A nanobody against a DUF6922 domain-containing protein

The surface this nanobody covers is a loop bearing a tryptophan, an aspartate, a threonine and a proline, flanked by helices that present aromatic and charged side chains. It belongs to a DUF6922 domain-containing protein from Candidatus Beckwithbacteria. All structures and binding outcomes here are predicted by a model, not measured.

Target sequence: MIPKHLPKKFYKFFWDTPLEQLNLDTHRRYVAERLLENGNVESVVWLKKTFGKDFIIGIVKTSRSISRKTANFFHNIYNIPKEEILCFQEDFRQKHRQIWID

Starting nanobody: QVQLQESGGGLVQAGGSLRLSCAASEHISGVYSNGWFRQAPGKEREFVAAIRVSNGDTYYADSVKGRFTISRDNAKRTQYLQMSSLKPEDTAVYYCAASARRDSGGPGGGPVYWGQGTQVTVSS

Folding the sequences together gives this model.
């Protein structure tokens, strides 16, 4: 069951989010991306318990909002093939490198 | 263009106190959170503290809890970081930040305005 509220100990990772508008079910991808990128071990454990490992793997594969460093970390932990991860695809990297650099 | 400017940094002995201030050059519409971050040489920028505009709730990194206090003065449109019981490990460039509401969709991804940084050096 998805809780109604983010645990308060994780609020610091969402300092720039209007929490009153945050719905953990509707915005589960946003919550996962933020915690995978900026969270700590405890927040990742919570993510896995709350949404499941397959959900986390899906986010790592498809997110446009996590860094290559984060994607590589979870690639190694969950043995996700690099060719399945958007961040590592050559075309995606070239487009997003230009945007981030410029 | 909006600029944030920190002040109040400097050199202080361990155990001492400083108060950092952060002011915006003009009004920023839709701000819902203010924050402080810091970056020591050779390290990544790290979260220090944040305060929510709507209800005044505060959040702190574990390393500063009980020693630092973030606050706002709505009348002056200024945010503050009161630092007490300072340690050499607190030595860093401190940046203020303001997070504004996203113009379209979703709860995240709104613009974040950053200050230029102020040096805090804590001598042993």
């Amino acid at each position: 069951m998805i809780p109604k509220h983010l645990p308060k100990k994780f609020y610091k990772f969402f300092w720039d989010t209007p929490l009153e508008q945050l719905n953990l079910d509707t915005h589960r991808r946003y919550v996962a991306e933020r915690l995978l990128e900026n969270g700590n071990v405890e927040s990742v454990v919570w993510l896995k318990k709350t949404f499941g490992k397959d959900f986390i793997i899906g986010i790592v594969k498809t997110s446009r909002s996590i860094s290559r460093k984060t994607a590589n970390f979870f690639h190694n932990i969950y043995n996700i093939p690099k060719e399945e991860i958007l961040c590592f695809q050559e075309d995606f990297r070239q487009k997003h490198r230009q945007i981030w650099i410029d | 263009q909006v600029q944030l400017q920190e002040s109040g940094g400097g050199l202080v002995q361990a155990g001492g106190s400083l108060r950092l201030s952060c002011a915006a050059s003009e009004h920023i519409s839709g701000v819902y959170s203010n924050g402080w971050f810091r970056q020591a040489p050779g390290k990544e920028r790290e979260f220090v503290a944040a305060i929510r505009v709507s209800n005044g709730d505060t959040y702190y990194a574990d390393s500063v809890k009980g020693r630092f206090t973030i606050s706002r003065d709505n009348a002056k449109r200024t945010q503050y970081l009161q630092m007490s019981s300072l340690k050499p490990e607190d030595t860093a460039v401190y940046y203020c930040a303001a997070s504004a509401r996203r113009d379209s969709g979703g709860p995240g991804g709104g613009p974040v305005y950053w200050g230029q940084g102020t040096q805090v050096t804590v001598s042993s």

Numbering is sequential along each chain and follows no antibody scheme. Residues are the binder's unless marked as the target's. Each design is made from the best so far, called the working design, and compared with it.

The first design combines Y32F, S99R and P107A. In CDR1, Y32 lies along target D16, T17 and P18, hydrogen bonding to the aspartate's backbone. In CDR3, S99 touches target W15 and D16, and P107 meets target L22, H27 and Y30. Introduced together, the mutations severely compromise predicted affinity. No reliable pose emerges, and the cause cannot be assigned to any one of them.

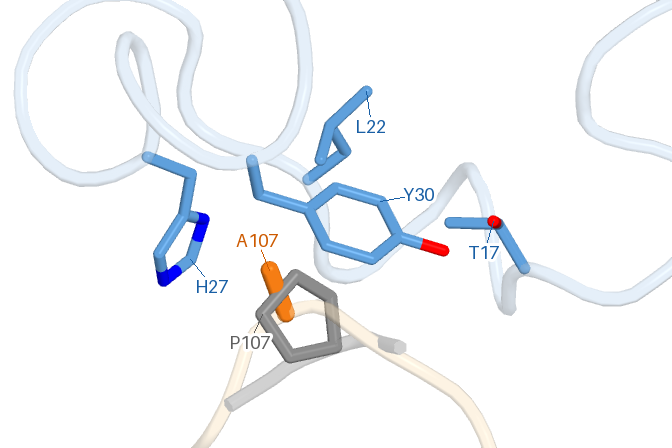
P107A beside target T17, L22, H27 and Y30, with the old side chain gray, the new one orange and target residues blue. These views use one predicted model apiece and draw its polar contacts as dashes; the text counts only contacts that most of the models share.

Next come G35A, A97M and G108K. A97 rests against target W15, which G35 grazes, while G108 brushes target Y30. The predicted effect on binding is strongly detrimental. The binder's placement becomes uncertain; crowding around the tryptophan is one possible cause.

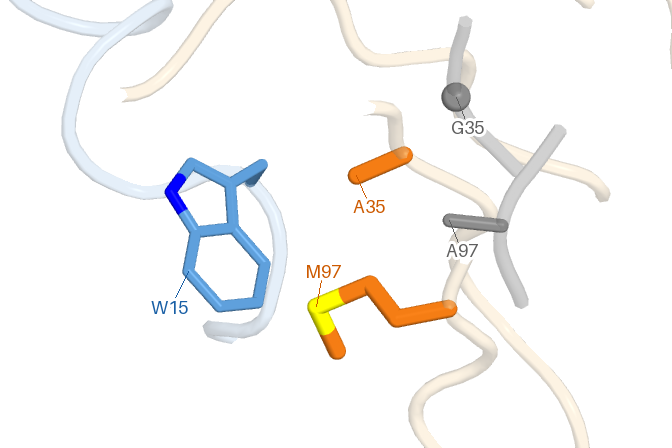
A97M and G35A around target W15.

Y32H and S99Y replace the tyrosine on the target loop and the serine beside target W15 and D16. The modelled interface is far worse than that of the working design. There are no dependable contacts to inspect, but an aromatic ring may not fit where serine sits.

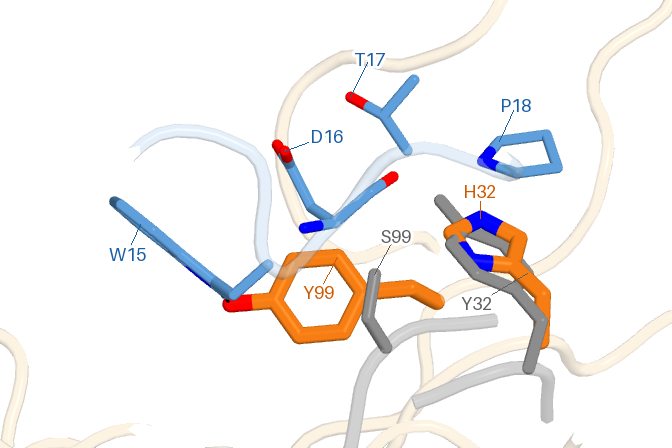
Y32H and S99Y with target W15 through P18.

G108F and V112L enlarge two CDR3 residues, the glycine near target Y30 and a valine against target W15. Predicted affinity is roughly conserved, and the pair is not kept. F108 reaches target T17, P18, Q21, L22, H27 and Y30, but L112 makes no lasting contact, F47 leaves target K12, and P107 leaves target H27 and Y30. Gains and losses may cancel.

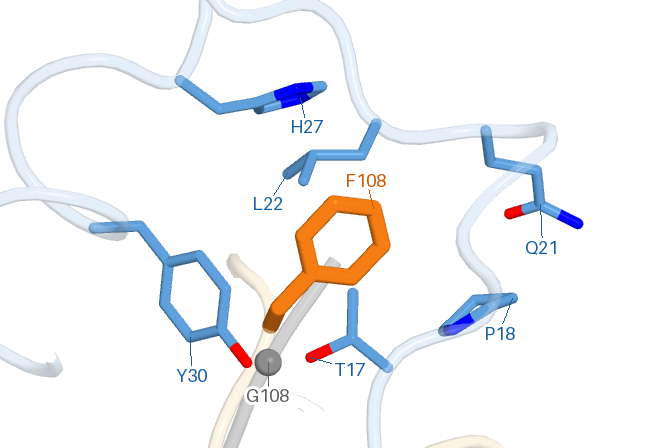
G108F among target T17, P18, Q21, L22, H27 and Y30.

R52F is paired with S99Y, the mutation beside target W15 and D16. R52, in CDR2, hydrogen bonds to the backbone of target F14 and T17 and leans on target L19. The computed effect is very unfavorable, with no trustworthy pose. Phenylalanine cannot donate those hydrogen bonds, although either mutation could be responsible.

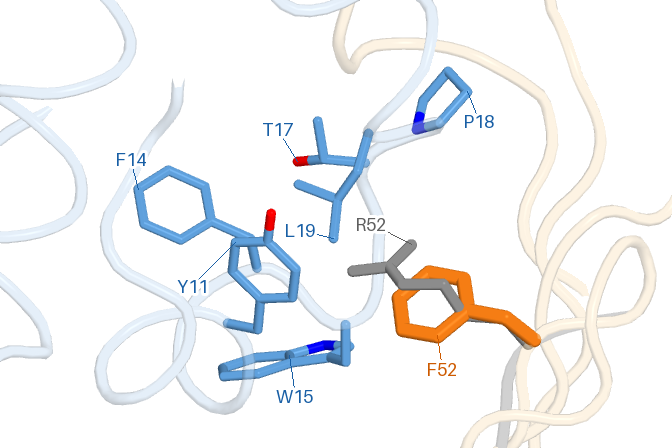
R52F near target Y11, F14, W15, T17 and L19.

Y32M and R52N replace two side chains that bond to the target backbone, the first at D16 and the second at F14 and T17. The interface is predicted to be worse than the working design's, and its geometry is unresolved. Asparagine can donate hydrogen bonds but may be too short to stand in for arginine.

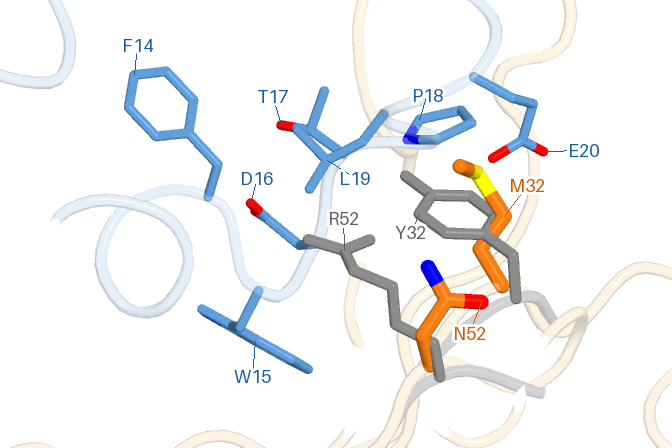
R52N and Y32M overlaid on the earlier pose, with target F14 through E20.

S99Y now appears alone, replacing the serine against target W15 and D16. Introduced into the binder, it compromises predicted affinity. The model finds no convincing pose, which suggests that there is too little room here for a large ring.

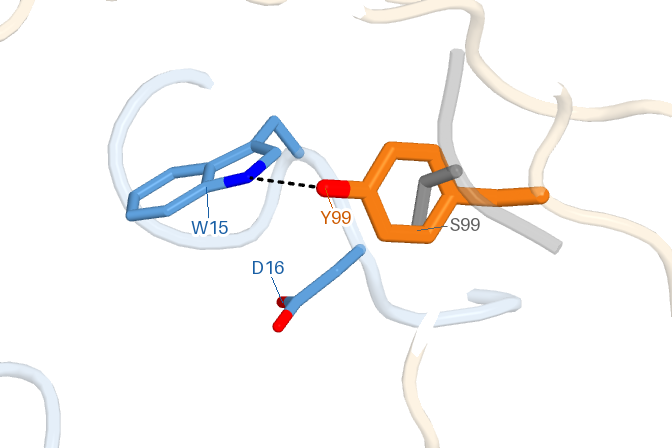
S99Y beside target W15 and D16.

S99A and G108M alter the same serine and the glycine that skims target Y30. Their predicted effect on binding is favorable, and both enter the working design. A99 keeps the serine's contacts, while M108 spreads over target T17, P18, Q21, L22, H27 and Y30. Y32 gains a hydrogen bond to the backbone of target T17, and P107 loses target Y30. Flexible methionine plausibly buries surface that glycine leaves open, though neither mutation is tested alone.

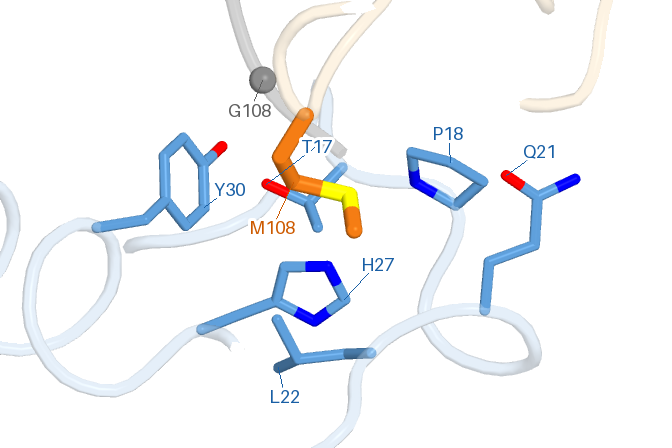
G108M among target T17, P18, Q21, L22, H27 and Y30.

R101I replaces a CDR3 arginine that forms a salt bridge with target E20 in the working design. The computed interface is worse. I101 finds no stable partner, so the lost charge pair is the likely cost.

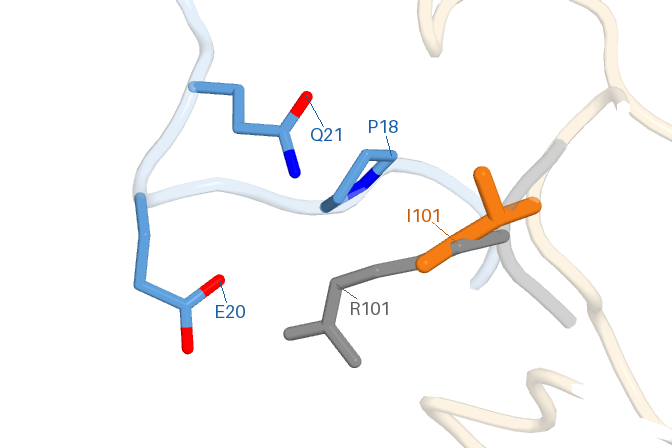
R101I near target P18, E20 and Q21.

Y32H and A99M change the tyrosine bonded to target D16 and T17 and the alanine against target W15 and D16. Expected affinity falls sharply. No pose is well supported, but the result is again consistent with limited space at position 99.

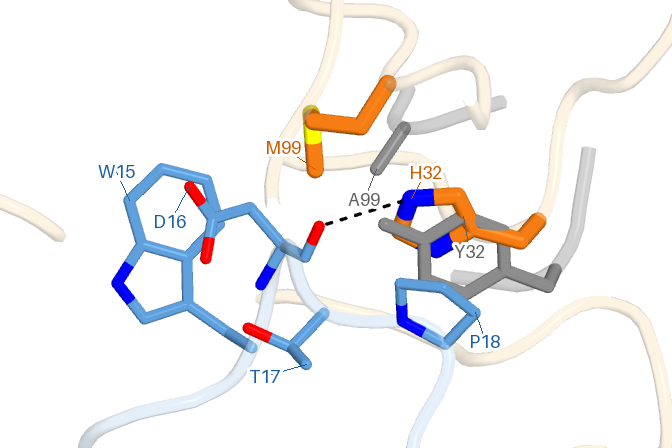
Y32H and A99M with target W15 through P18.

R52E reverses the charge of the residue that holds the backbone of target F14 and T17. Its modelled effect is strongly detrimental. E52 makes neither hydrogen bond and only grazes target L19. Backbone carbonyls pair with donors, so a carboxylate is probably a poor match here.

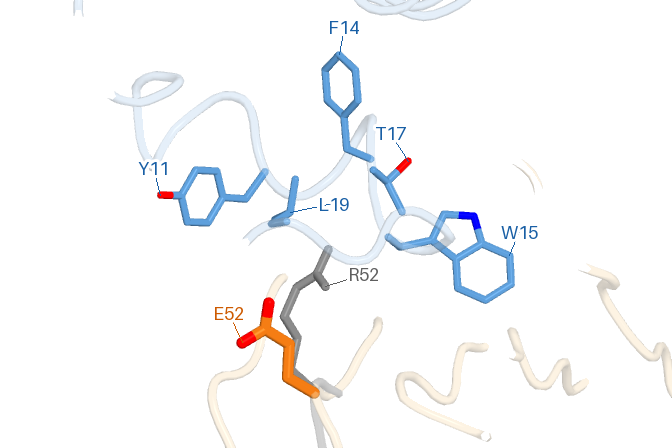
R52E facing target Y11, F14, W15, T17 and L19.

S33K and Y59F follow. S33, in CDR1, touches target W15 and hydrogen bonds to its backbone, while Y59, in CDR2, lies against target Y11 and K12. The predicted interface is far poorer than the working design's, and the binder cannot be placed reliably. Lysine may be too long for the serine's site, though the lost tyrosine hydroxyl could also matter.

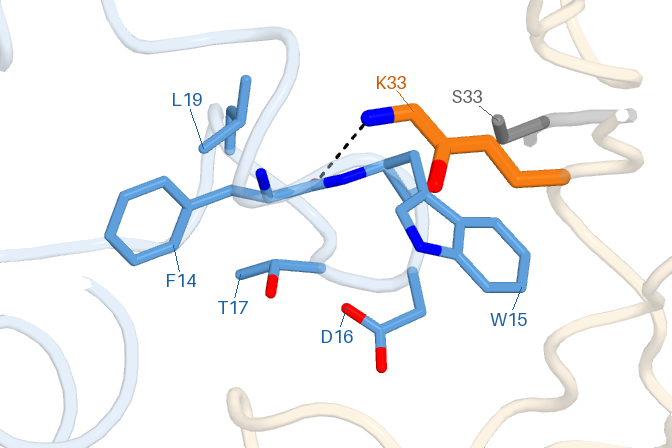
S33K beside target F14 through T17 and L19.

N34R and G35R put arginines at two CDR1 positions that lightly touch target W15, and R101N removes the partner of target E20. Together they greatly weaken predicted affinity and leave the pose in doubt. Both charged bulk near the tryptophan and loss of the salt bridge may contribute.

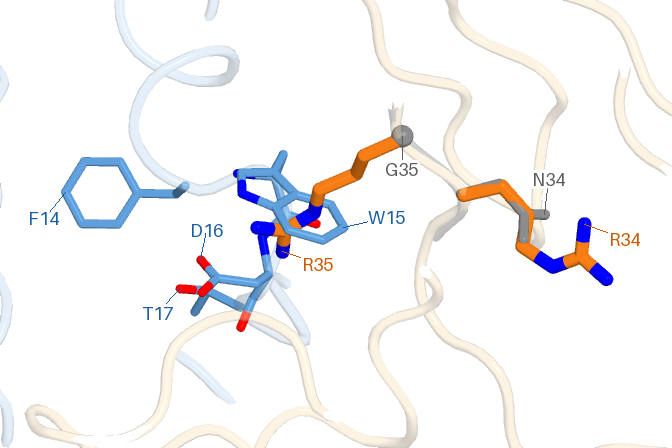
G35R and N34R overlaid on the earlier pose, with target F14 through T17.

Y32I removes the ring that covers target D16, T17 and P18 and bonds to the backbone of the first two. The predicted effect is favorable, and the mutation is carried forward. I32 touches only target T17 and P18, without hydrogen bonds. A compact hydrocarbon may suit the proline's nonpolar ring, but the contacts alone do not explain the gain.

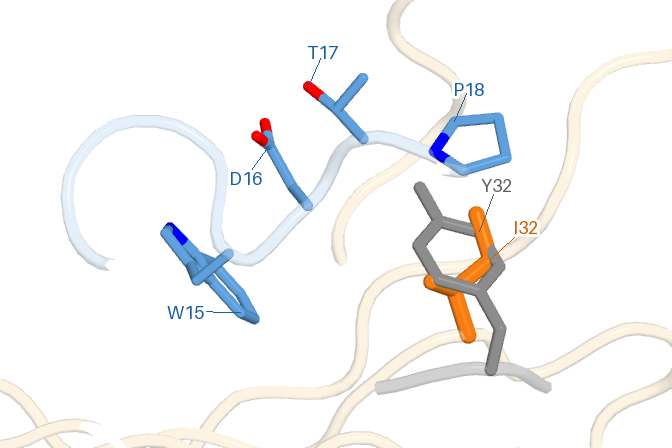
Y32I beside target W15 through P18.

V31I, P107Y and G109P are made together. In the working design, neither V31 nor P107 holds a steady contact, and G109 just reaches target Y30. The modelled interface is better, and all three are kept. Y107 lies against target Q21, L22, H27 and Y30, and P109 against target D16 and Y30, while I31 remains unengaged. I32 picks up target D16, and M108 gives up target P18, L22 and H27. The broad tyrosine ring and a proline-stiffened CDR3 may fit this patch better, but their contributions cannot be separated.

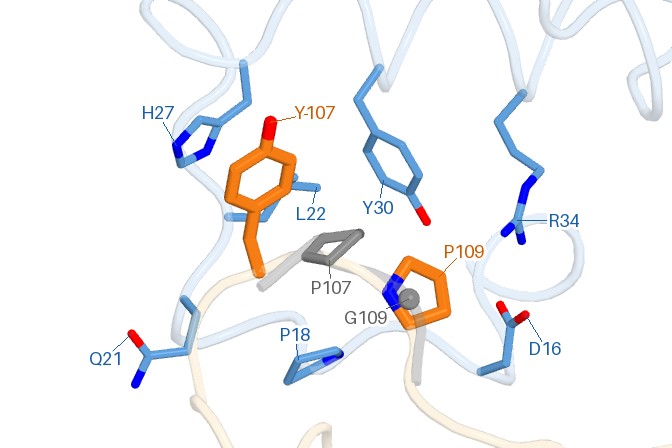
P107Y and G109P near target D16, Q21, L22, H27 and Y30, with the old binder overlaid on the new pose.

Y59D and R101G replace the tyrosine on target Y11 and K12 and the arginine paired with target E20. Predicted affinity is about the same, and the working design stands. G101 has no lasting contact, but D59 retains the tyrosine's neighbors and forms a salt bridge with target K8, which also bonds to the backbone of binder T58. One charge pair may compensate for the other.

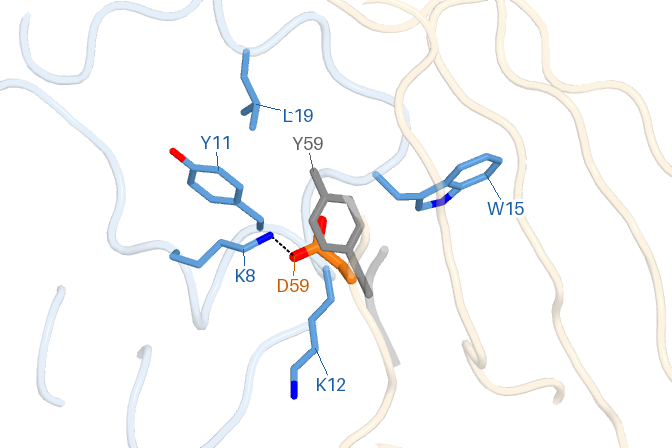
Y59D with target K8, Y11, K12, W15 and L19.

S33D and N34H alter the serine bonded to the backbone of target W15 and the asparagine at that tryptophan's edge. The computed effect on binding is severely detrimental. No credible pose results; a negative charge may be unwelcome so close to the target backbone.

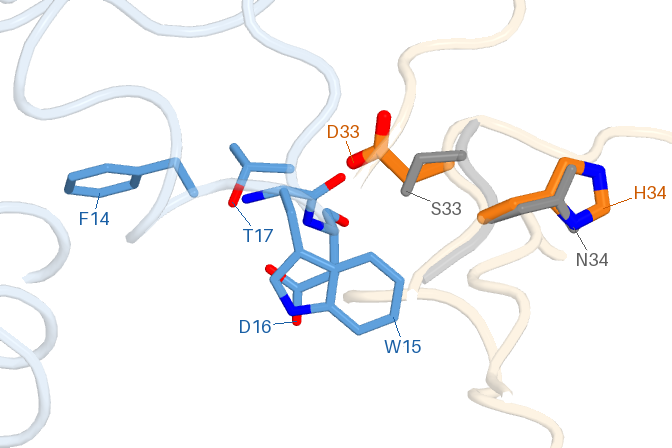
S33D and N34H overlaid on the earlier pose, with target F14 through T17.

I32N, R52G and P109I span all three CDRs. I32 covers target D16 through P18, R52 bonds to target F14 and T17, and P109 touches target D16 and Y30. The predicted interface is far worse than the working design's, with no settled geometry. Loss of the arginine is a plausible cause, given R52E, but it is not isolated here.

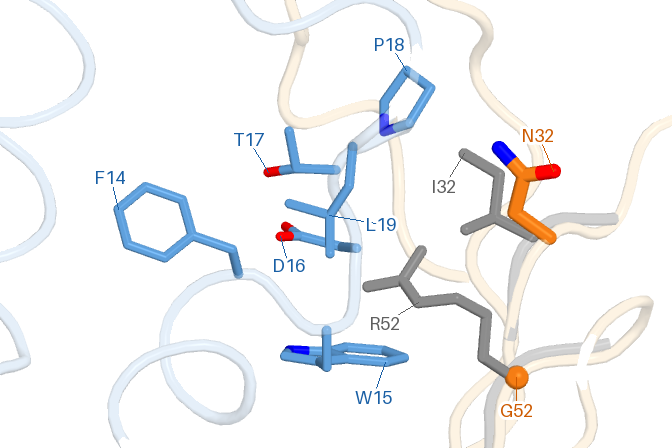
I32N and R52G overlaid on the earlier pose, with target F14 through L19.

I32V trims one carbon from the side chain on target D16, T17 and P18. Expected affinity is essentially conserved, and isoleucine stays. V32 touches only target P18, which R101 now also meets, suggesting that a smaller branched residue is enough.

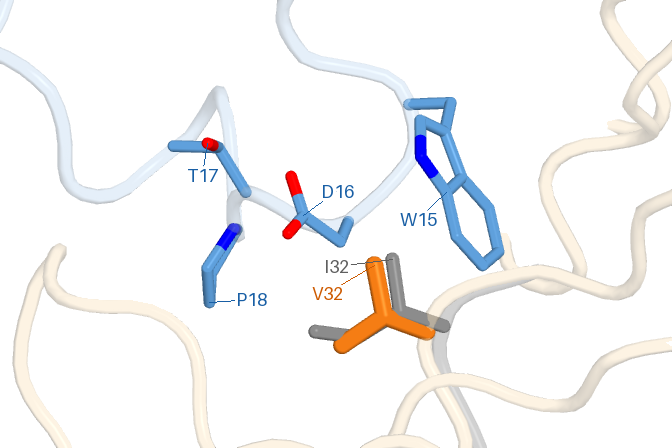
I32V beside target W15 through P18.

The best design overall carries V31I, Y32I, S99A, P107Y, G108M and G109P. It is predicted to bind far better than the starting nanobody, through a confidently modelled interface.

Final sequence: QVQLQESGGGLVQAGGSLRLSCAASEHISGIISNGWFRQAPGKEREFVAAIRVSNGDTYYADSVKGRFTISRDNAKRTQYLQMSSLKPEDTAVYYCAAAARRDSGGYMPGPVYWGQGTQVTVSS

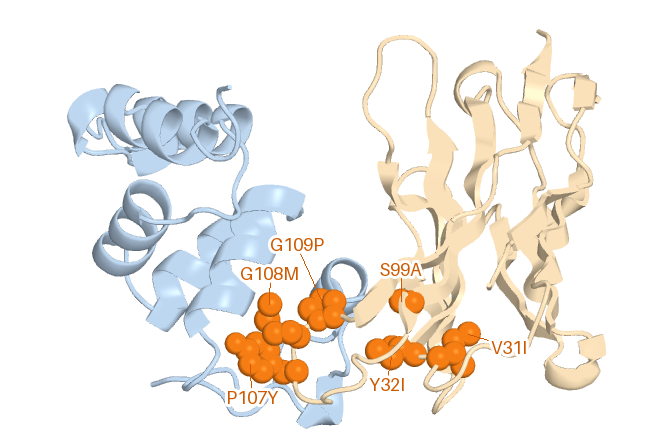
The final complex, with the target pale blue, the binder pale orange and side chains that differ from the start as orange spheres.

The predictions favor a binder that surrounds target W15, here with S33, F37, F47, A50, A99 and V112, and hydrogen bonds to the nearby backbone through serine at 33 and arginine at 52. They favor a small residue at 99 and a branched hydrophobic one, isoleucine or valine, at 32 against target P18. The patch around target Y30 is best served by Y107, M108 and P109 as a group. At the rim, Y59 rests on target Y11 and K12, while E44, D62 and R101 pair with target K69, K12 and E20, respectively. Loss of R101 is tolerated only in the design that also gains a bridge to target K8.

The same predictions argue against bulk at 99 and against replacing R52, which costs binding in every design that does so. Larger or charged residues at 33 to 35 and methionine at 97 also look best avoided, although that evidence comes only from combined mutations.